# Mutating a nanobody against the PRC barrel domain of RimM

The target was the PRC barrel domain of ribosome maturation factor RimM from *Lacticaseibacillus paracasei*.

Target sequence: EGSYYYKDIIGLTVIDEQGQTLGKVNEILSPGPNDVWVIPRSGKSDILLPFLKSVVQSIDLDQKVAHVIVPEGL

Starting nanobody, numbered sequentially rather than by an antibody scheme: QLQLQESGPGLVKPSETLSLTCTVSGGPVLSSTGLNGWIRQPPGKGLEWIGDILYLGYTFYNPSLENRVTISVDTSKNQFSLKLSSVTAADTAVYYCARRRHVGRGRLAIDVRGQGTLVTVSS

Here is the predicted structure of the unmutated complex.
Amino acid sequence: EGSYYYKDIIGLTVIDEQGQTLGKVNEILSPGPNDVWVIPRSGKSDILLPFLKSVVQSIDLDQKVAHVIVPEGL
Amino acid sequence: QLQLQESGPGLVKPSETLSLTCTVSGGPVLSSTGLNGWIRQPPGKGLEWIGDILYLGYTFYNPSLENRVTISVDTSKNQFSLKLSSVTAADTAVYYCARRRHVGRGRLAIDVRGQGTLVTVSS
Repeated sequence: EGSYYYKDIIGLTVIDEQGQTLGKVNEILSPGPNDVWVIPRSGKSDILLPFLKSVVQSIDLDQKVAHVIVPEGL
Repeated sequence: QLQLQESGPGLVKPSETLSLTCTVSGGPVLSSTGLNGWIRQPPGKGLEWIGDILYLGYTFYNPSLENRVTISVDTSKNQFSLKLSSVTAADTAVYYCARRRHVGRGRLAIDVRGQGTLVTVSS
């Protein structure tokens, strides 16, 4: 849902509002009305980002990049 | 370091609203790595998931309870809350607030849990 296929989202590099690379999307959860992107981190808990306009600011499928706002610290 | 503590009335009358608060210390109530939620254990039964909140306003609930449940967050107090409306004796249980995290393959596991609070629904 939301104009993107699963294959388009898996593998996107996720970049926060400071320009820091958070990692790549490796899984999508569908627990409710919006999908949740899972971004694993080495030695830390997976980042969970709901697919909301307040969180996901842009997706560039040609560059395989998404720009996001992280609501709380990592 | 993160700690969760339930508070609220232990006795609720049938047809009224059960209202509980979970106070979070040792870290922020909102987290990009965790879900805040509620579970309960009725007497003599297993744990039952009630619902979770991941981001302010993004919630998901047990389908069997969803028309009676609201979970909300107060960031100024570093708390999140449960409201369960129209209670009956079947809602008598020990209620726990919990932080869950993703453990792979779509699974969420309890990372931190409160000690629990008994809520009795009695006429």

All structures and effects on binding were a prediction model's presumably reasonable guesses, and none was measured.

## Leu35 to Phe, Phe60 to Tyr and His102 to Thr

These mutations, one in each CDR, were predicted to weaken binding relative to the starting nanobody, which served as the template (the best design so far). In the template, Leu35 packed against target Leu48 and Phe60 against target Pro31. His102 hydrogen-bonded to target Glu27 and Asp46 while resting on Leu29 and Val38. The shorter threonine may not have reached those acids, but the mutant could not be placed reliably and was dropped.

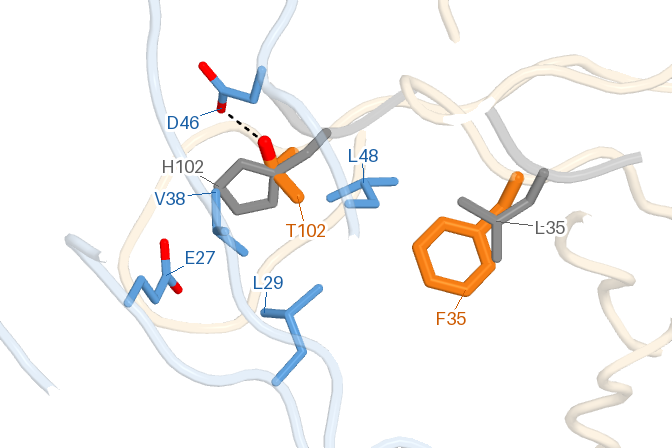
His102 to Thr and Leu35 to Phe, with old side chains gray, new ones orange, and target residues including Glu27, Asp46 and Leu48 blue. In every panel, a dashed line is a polar contact in that particular model; the discussion ignores those that don't recur across predictions.

## Ser32 to Ile, Tyr55 to Phe and His102 to Pro

Expected affinity hardly moved, and the template was kept. In CDR1, Ile32 retained the backbone hydrogen bond to target Leu48 and added packing against Ile47, Val70 and Leu74. In CDR2, Phe55 stayed on target Pro50 and Pro71, trading Val55 for Leu49. Pro102 touched target Val38 and Leu48 but lacked histidine's hydrogen bonds, so gains and losses may have cancelled.

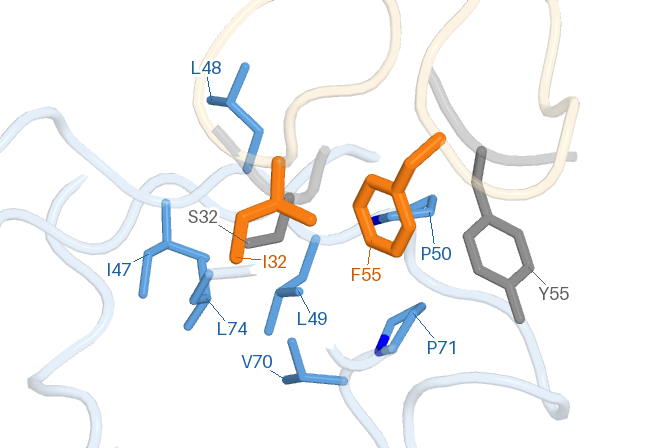
Tyr55 to Phe and Ser32 to Ile, with target Ile47, Pro50, Val70 and Pro71.

## His102 to Tyr and Leu108 to Phe

By the model, this CDR3 mutant was about as likely to bind as the template, which it did not replace. Tyr102 hydrogen-bonded to target Glu27 but not Asp46. Phe108 reached target Leu29, whereas leucine had made no lasting contact. The backbone bond from binder Gly106 to target Glu27 disappeared, perhaps offsetting the added packing.

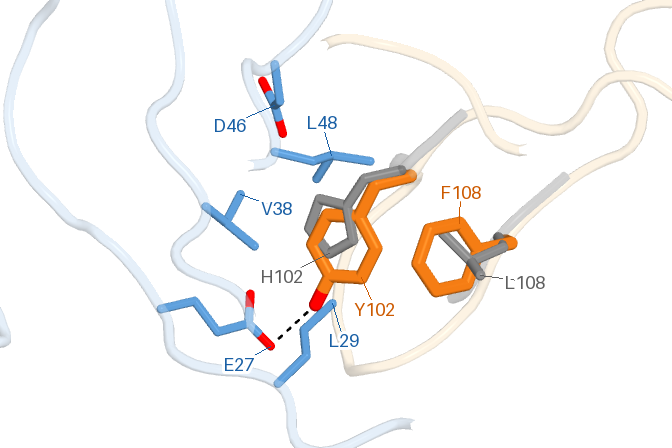
His102 to Tyr and Leu108 to Phe, with target Glu27, Leu29 and Asp46.

## Ser32 to Phe, His102 to Gln and Gly106 to Tyr

This combination was expected to reduce affinity sharply and was discarded. No dependable complex emerged to show why. Phenylalanine may have crowded the backbone pairing with target Leu48, or replacing the flexible Gly106 may have distorted CDR3 beside target Glu27.

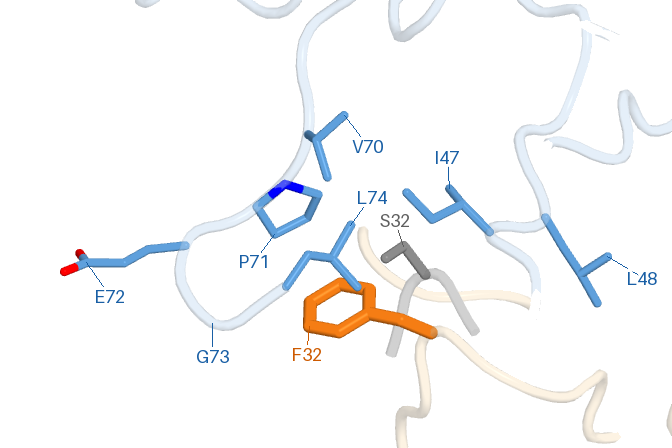
Ser32 to Phe, with target Ile47, Leu48, Val70 and Leu74.

## Leu30 to Tyr and His102 to Val

The pair was predicted to weaken binding, so the template stood. Leu30 in CDR1 had lain against target Glu72, but the mutant's contacts were uncertain. One plausible cost was that valine's side chain could not hydrogen-bond to target Glu27 or Asp46.

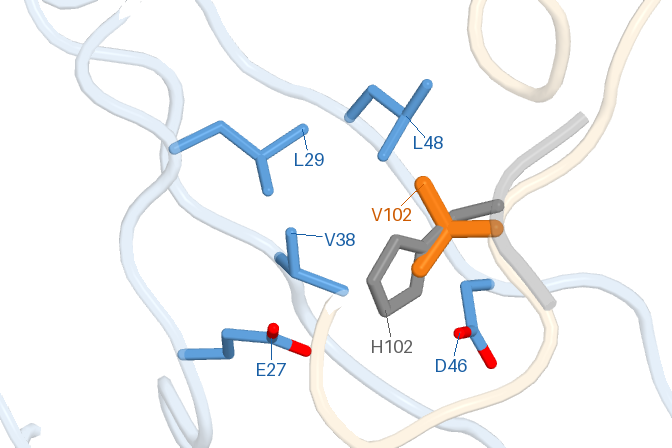
His102 to Val, with target Glu27, Val38 and Asp46.

## Ser32 to Met and Tyr55 to Phe

Together these mutations were predicted to strengthen binding, and the mutant became the template. Met32 kept the backbone bond to target Leu48 and, unlike the small polar serine, reached the hydrophobic Ile47, Val70 and Leu74. Phe55 lay against target Leu49, Pro50 and Pro71, a nonpolar surface with little apparent use for tyrosine's hydroxyl. The earlier Ile32 mutant had made the same contacts, so its different outcome could have reflected either isoleucine or the loss of His102.

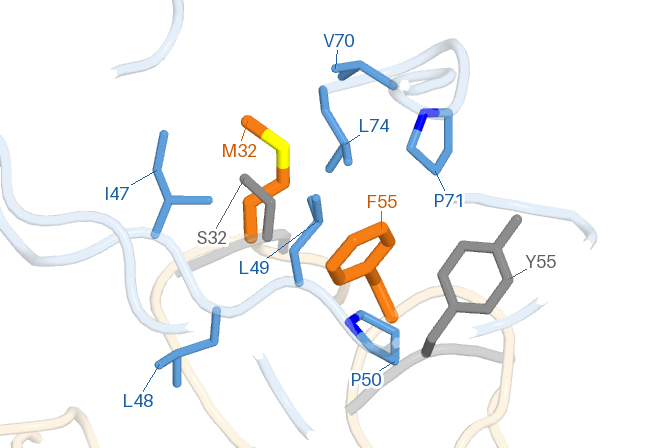
Tyr55 to Phe and Ser32 to Met, with target Ile47, Leu49, Pro50 and Val70.

## Thr59 to Ala, His102 to Tyr and Ala109 to Gly

Predicted binding was essentially unchanged, and the mutations were not retained. Neither position 59 in CDR2 nor 109 in CDR3 steadily touched the target, before or after. Tyr102 again gave up target Asp46 while keeping Glu27, Leu29 and Val38, suggesting that the Asp46 bond was dispensable.

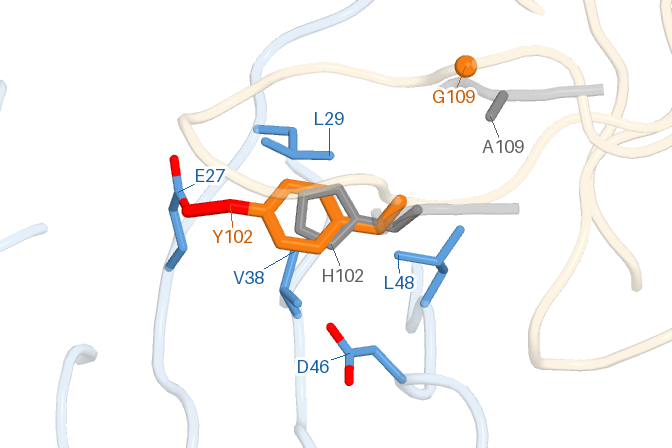
His102 to Tyr and Ala109 to Gly, with target Glu27, Leu29 and Val38.

## Met32 to Val and His102 to Lys

The model judged this mutant far less likely to bind, and it was set aside without a convincing docked structure. The short, branched valine may have missed methionine's hydrophobic partners. Lysine offered a charge complementary to target Glu27 and Asp46, but no flat ring to lay against Leu29 and Val38.

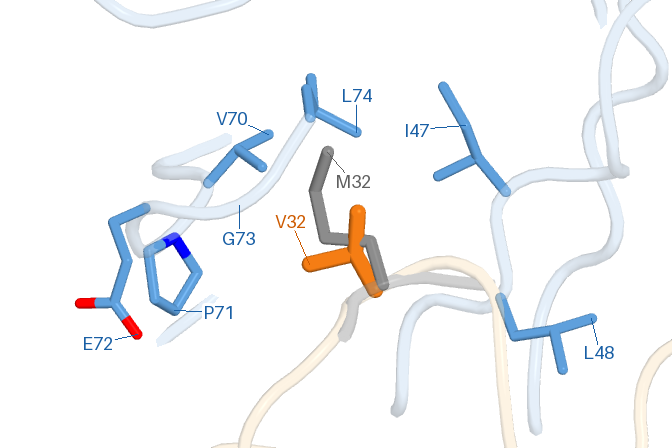
Met32 to Val, with target Ile47, Val70 and Leu74.

## Leu30 to Ile, Leu56 to Ala and Thr59 to Ala

These changes were expected to enhance affinity, and all entered the template. Ile30 only grazed target Pro71 and Leu74, much as leucine had grazed Leu74. In CDR2, Leu56 had packed against target Val55 and Pro71, whereas Ala56 merely brushed Leu52 and Val55. Ala59 still had no steady partner. The contacts did not explain the gain.

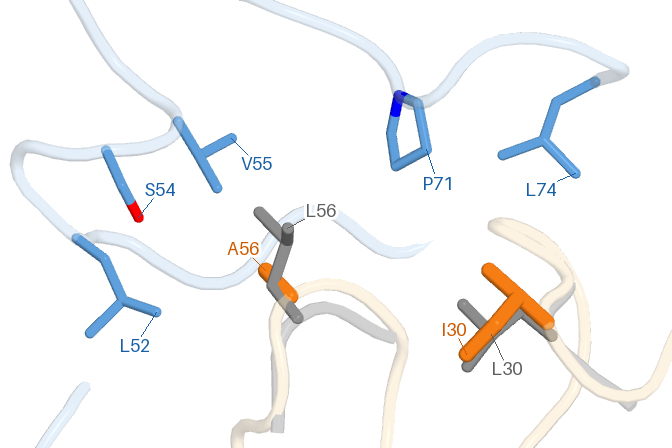
Leu56 to Ala and Leu30 to Ile, with target Leu52, Val55, Pro71 and Leu74.

## His102 to Asp and Arg105 to Gly

A large loss of affinity was predicted, and the template stayed. The mutant's position on the target was unresolved, but aspartate would have brought negative charge toward target Glu27 and Asp46. Replacing binder Arg105, whose backbone had bonded to Glu27, also removed a positive charge and may have loosened CDR3.

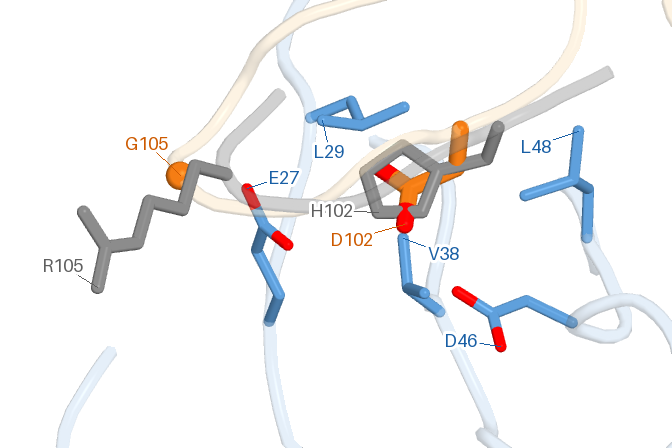
His102 to Asp and Arg105 to Gly, with target Glu27 and Asp46.

## Leu54 to Val, Tyr58 to His and Gly104 to Ala

This mutant was less likely to bind, by the model, and was not kept. In CDR2, shortening Leu54 preserved contact with target Pro50 but lost Val36 and Leu48. Tyr58 had bonded to the backbone of target Asn34 and covered Val36 and Pro50; histidine instead touched target Leu52 and bonded to Ser54. Position 104 in CDR3 still only skimmed target Glu27. New packing by binder Phe60 and Arg105 apparently could not compensate.

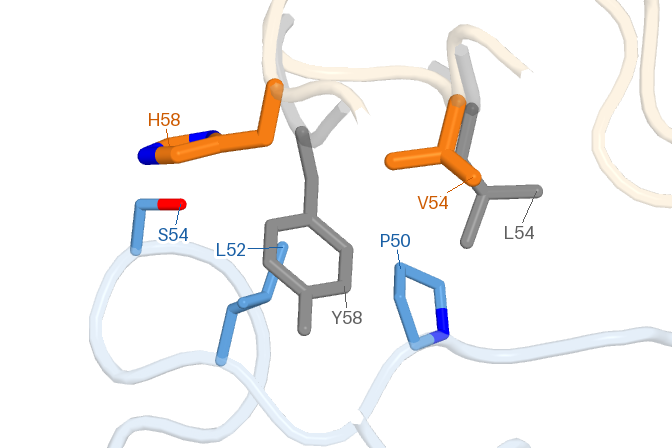
Tyr58 to His and Leu54 to Val, with target Pro50, Leu52 and Ser54 and the old binder laid onto the new pose.

## Tyr58 to Arg, Phe60 to Ser and Gly106 to Glu

These substitutions were predicted to weaken binding greatly and were rejected. Without a trustworthy complex, the causes could only be inferred. CDR2 lost the aromatic rings that had covered target Pro31, Val36 and Pro50, while Glu106 put an acid where the binder had approached target Glu27.

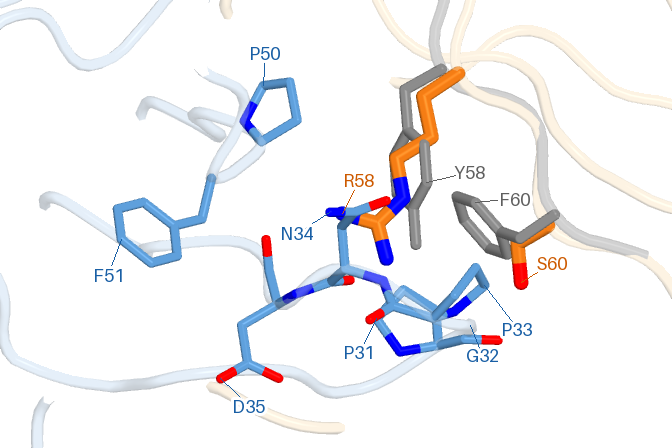
Tyr58 to Arg and Phe60 to Ser, laid onto the earlier design's pose, with target Pro31, Asn34 and Pro50.

## Phe55 to Asp and Tyr58 to Thr

Expected affinity fell steeply, leaving the template in place. The model found no clear binding arrangement. Burying aspartate against target Leu49, Pro50, Val55 and Pro71 would probably have been costly, and threonine was likely too short to reach the backbone of target Asn34.

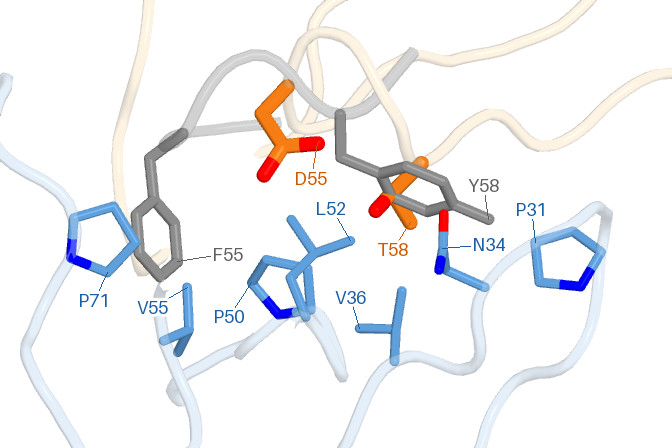
Tyr58 to Thr and Phe55 to Asp, with target Asn34, Pro50, Val55 and Pro71.

## Gly34 to Tyr, His102 to Tyr and Leu108 to Phe

The model rated this mutant more likely to bind, and it became the template. Tyr102 bonded to target Glu27 and lay against Leu29 and Val38, while Phe108 gained Leu29 and Leu48. Tyr34 in CDR1 lightly touched target Ser45 and Leu48, where glycine had made no steady contact. Binder Met32 gained a backbone bond to target Gly73, although binder Gly106 lost its bond to Glu27. The same CDR3 pair had been neutral earlier, so the gain presumably depended on Tyr34 or on the mutations adopted in between.

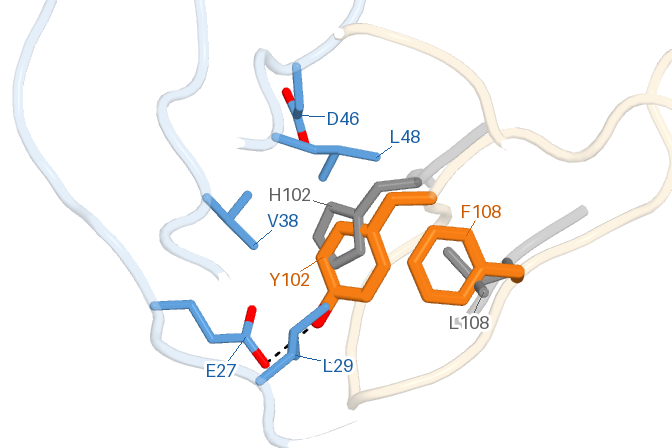
His102 to Tyr and Leu108 to Phe, with target Glu27, Leu29, Val38 and Leu48.

## Thr33 to His, Tyr102 to Ala and Phe108 to Leu

This set was expected to reduce affinity substantially and was not adopted. His33 in CDR1 kept threonine's packing and added hydrogen bonds to target Arg41 and the Asp46 backbone. However, Ala102 lost the bond to target Glu27 and scarcely reached the surface, and Leu108 lost target Leu48. Removing the CDR3 rings probably outweighed the new bonds.

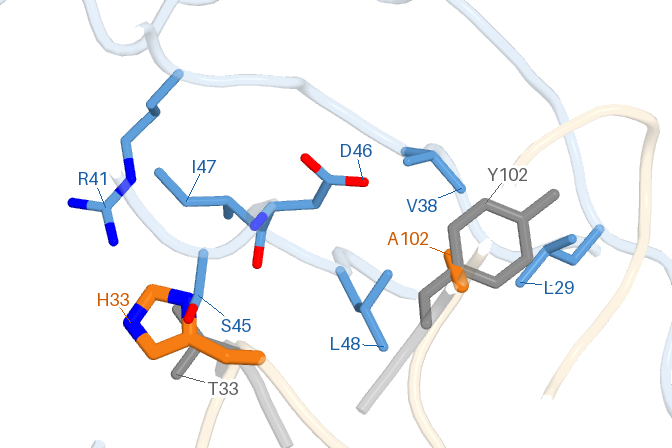
Thr33 to His and Tyr102 to Ala, with target Leu29, Val38, Arg41 and Asp46.

## Ser31 to Thr, Met32 to Leu and Tyr102 to Leu

Much weaker binding was predicted, and the template was retained. Thr31 in CDR1 lost serine's hydrogen bond to the backbone of target Leu74. Leu32 kept the backbone bond to target Leu48 but lost the one to Gly73, along with packing on Val70. Leu102 still covered target Leu29 and Val38 but could not bond to Glu27. Hydrophobic character alone seemed insufficient.

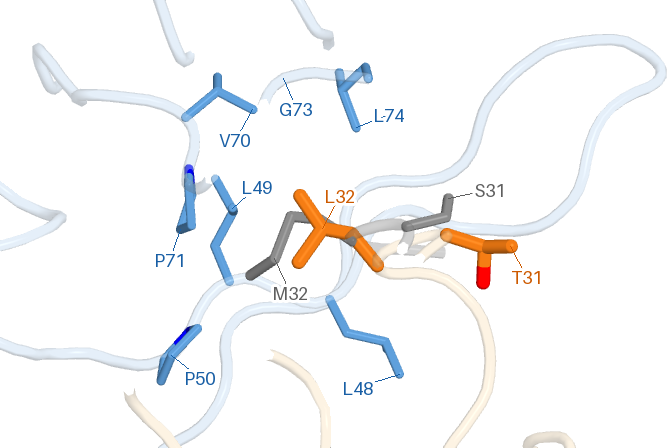
Met32 to Leu and Ser31 to Thr, with target Leu48, Val70, Gly73 and Leu74.

## The final design and what the predictions favored

The best design carried Leu30 to Ile, Ser32 to Met, Gly34 to Tyr, Tyr55 to Phe, Leu56 to Ala, Thr59 to Ala, His102 to Tyr and Leu108 to Phe. By the model, it was far more likely to bind than the starting nanobody, and its interface was confidently predicted.

Final sequence: QLQLQESGPGLVKPSETLSLTCTVSGGPVISMTYLNGWIRQPPGKGLEWIGDILFAGYAFYNPSLENRVTISVDTSKNQFSLKLSSVTAADTAVYYCARRRYVGRGRFAIDVRGQGTLVTVSS

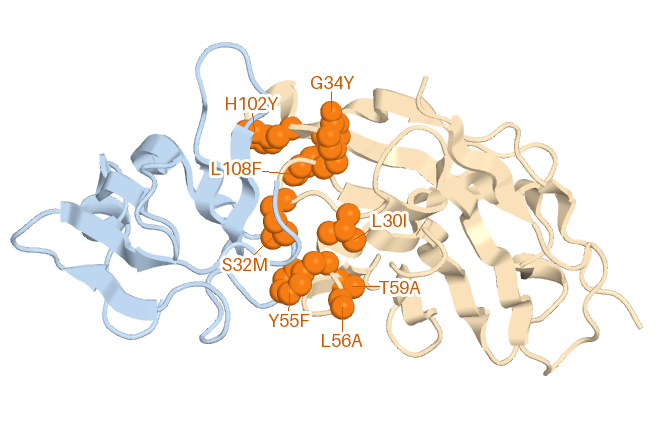
The final complex, with the target pale blue, the binder pale orange and side chains that differ from the start as orange spheres.

Because mutations always came in groups, preferences at single positions remained inferences. In CDR1, the predictions favored a flexible hydrophobic methionine at 32, lying against target Val70 and Pro71 with its backbone bonded to Leu48 and Gly73. Beside it, the small polar Ser31 bonded to the backbone of target Leu74.

In CDR2, they favored hydrophobic and aromatic side chains: Leu54, Phe55 and Tyr58 around target Pro50, and Phe60 over target Pro31. Tyr58 also supplied a hydrogen bond to the backbone of target Asn34.

In CDR3, they favored a ring at 102, tyrosine or histidine, that could both bond to target Glu27 and cover Leu29 and Val38. Phe108 extended that packing to target Leu48.

The predictions disfavored combinations that put charged or small polar residues in place of the CDR2 aromatics, brought acids near target Glu27, or replaced binder Gly106. Apart from one neutral mutant containing proline, every mutant without histidine or tyrosine at 102 was predicted to bind more weakly.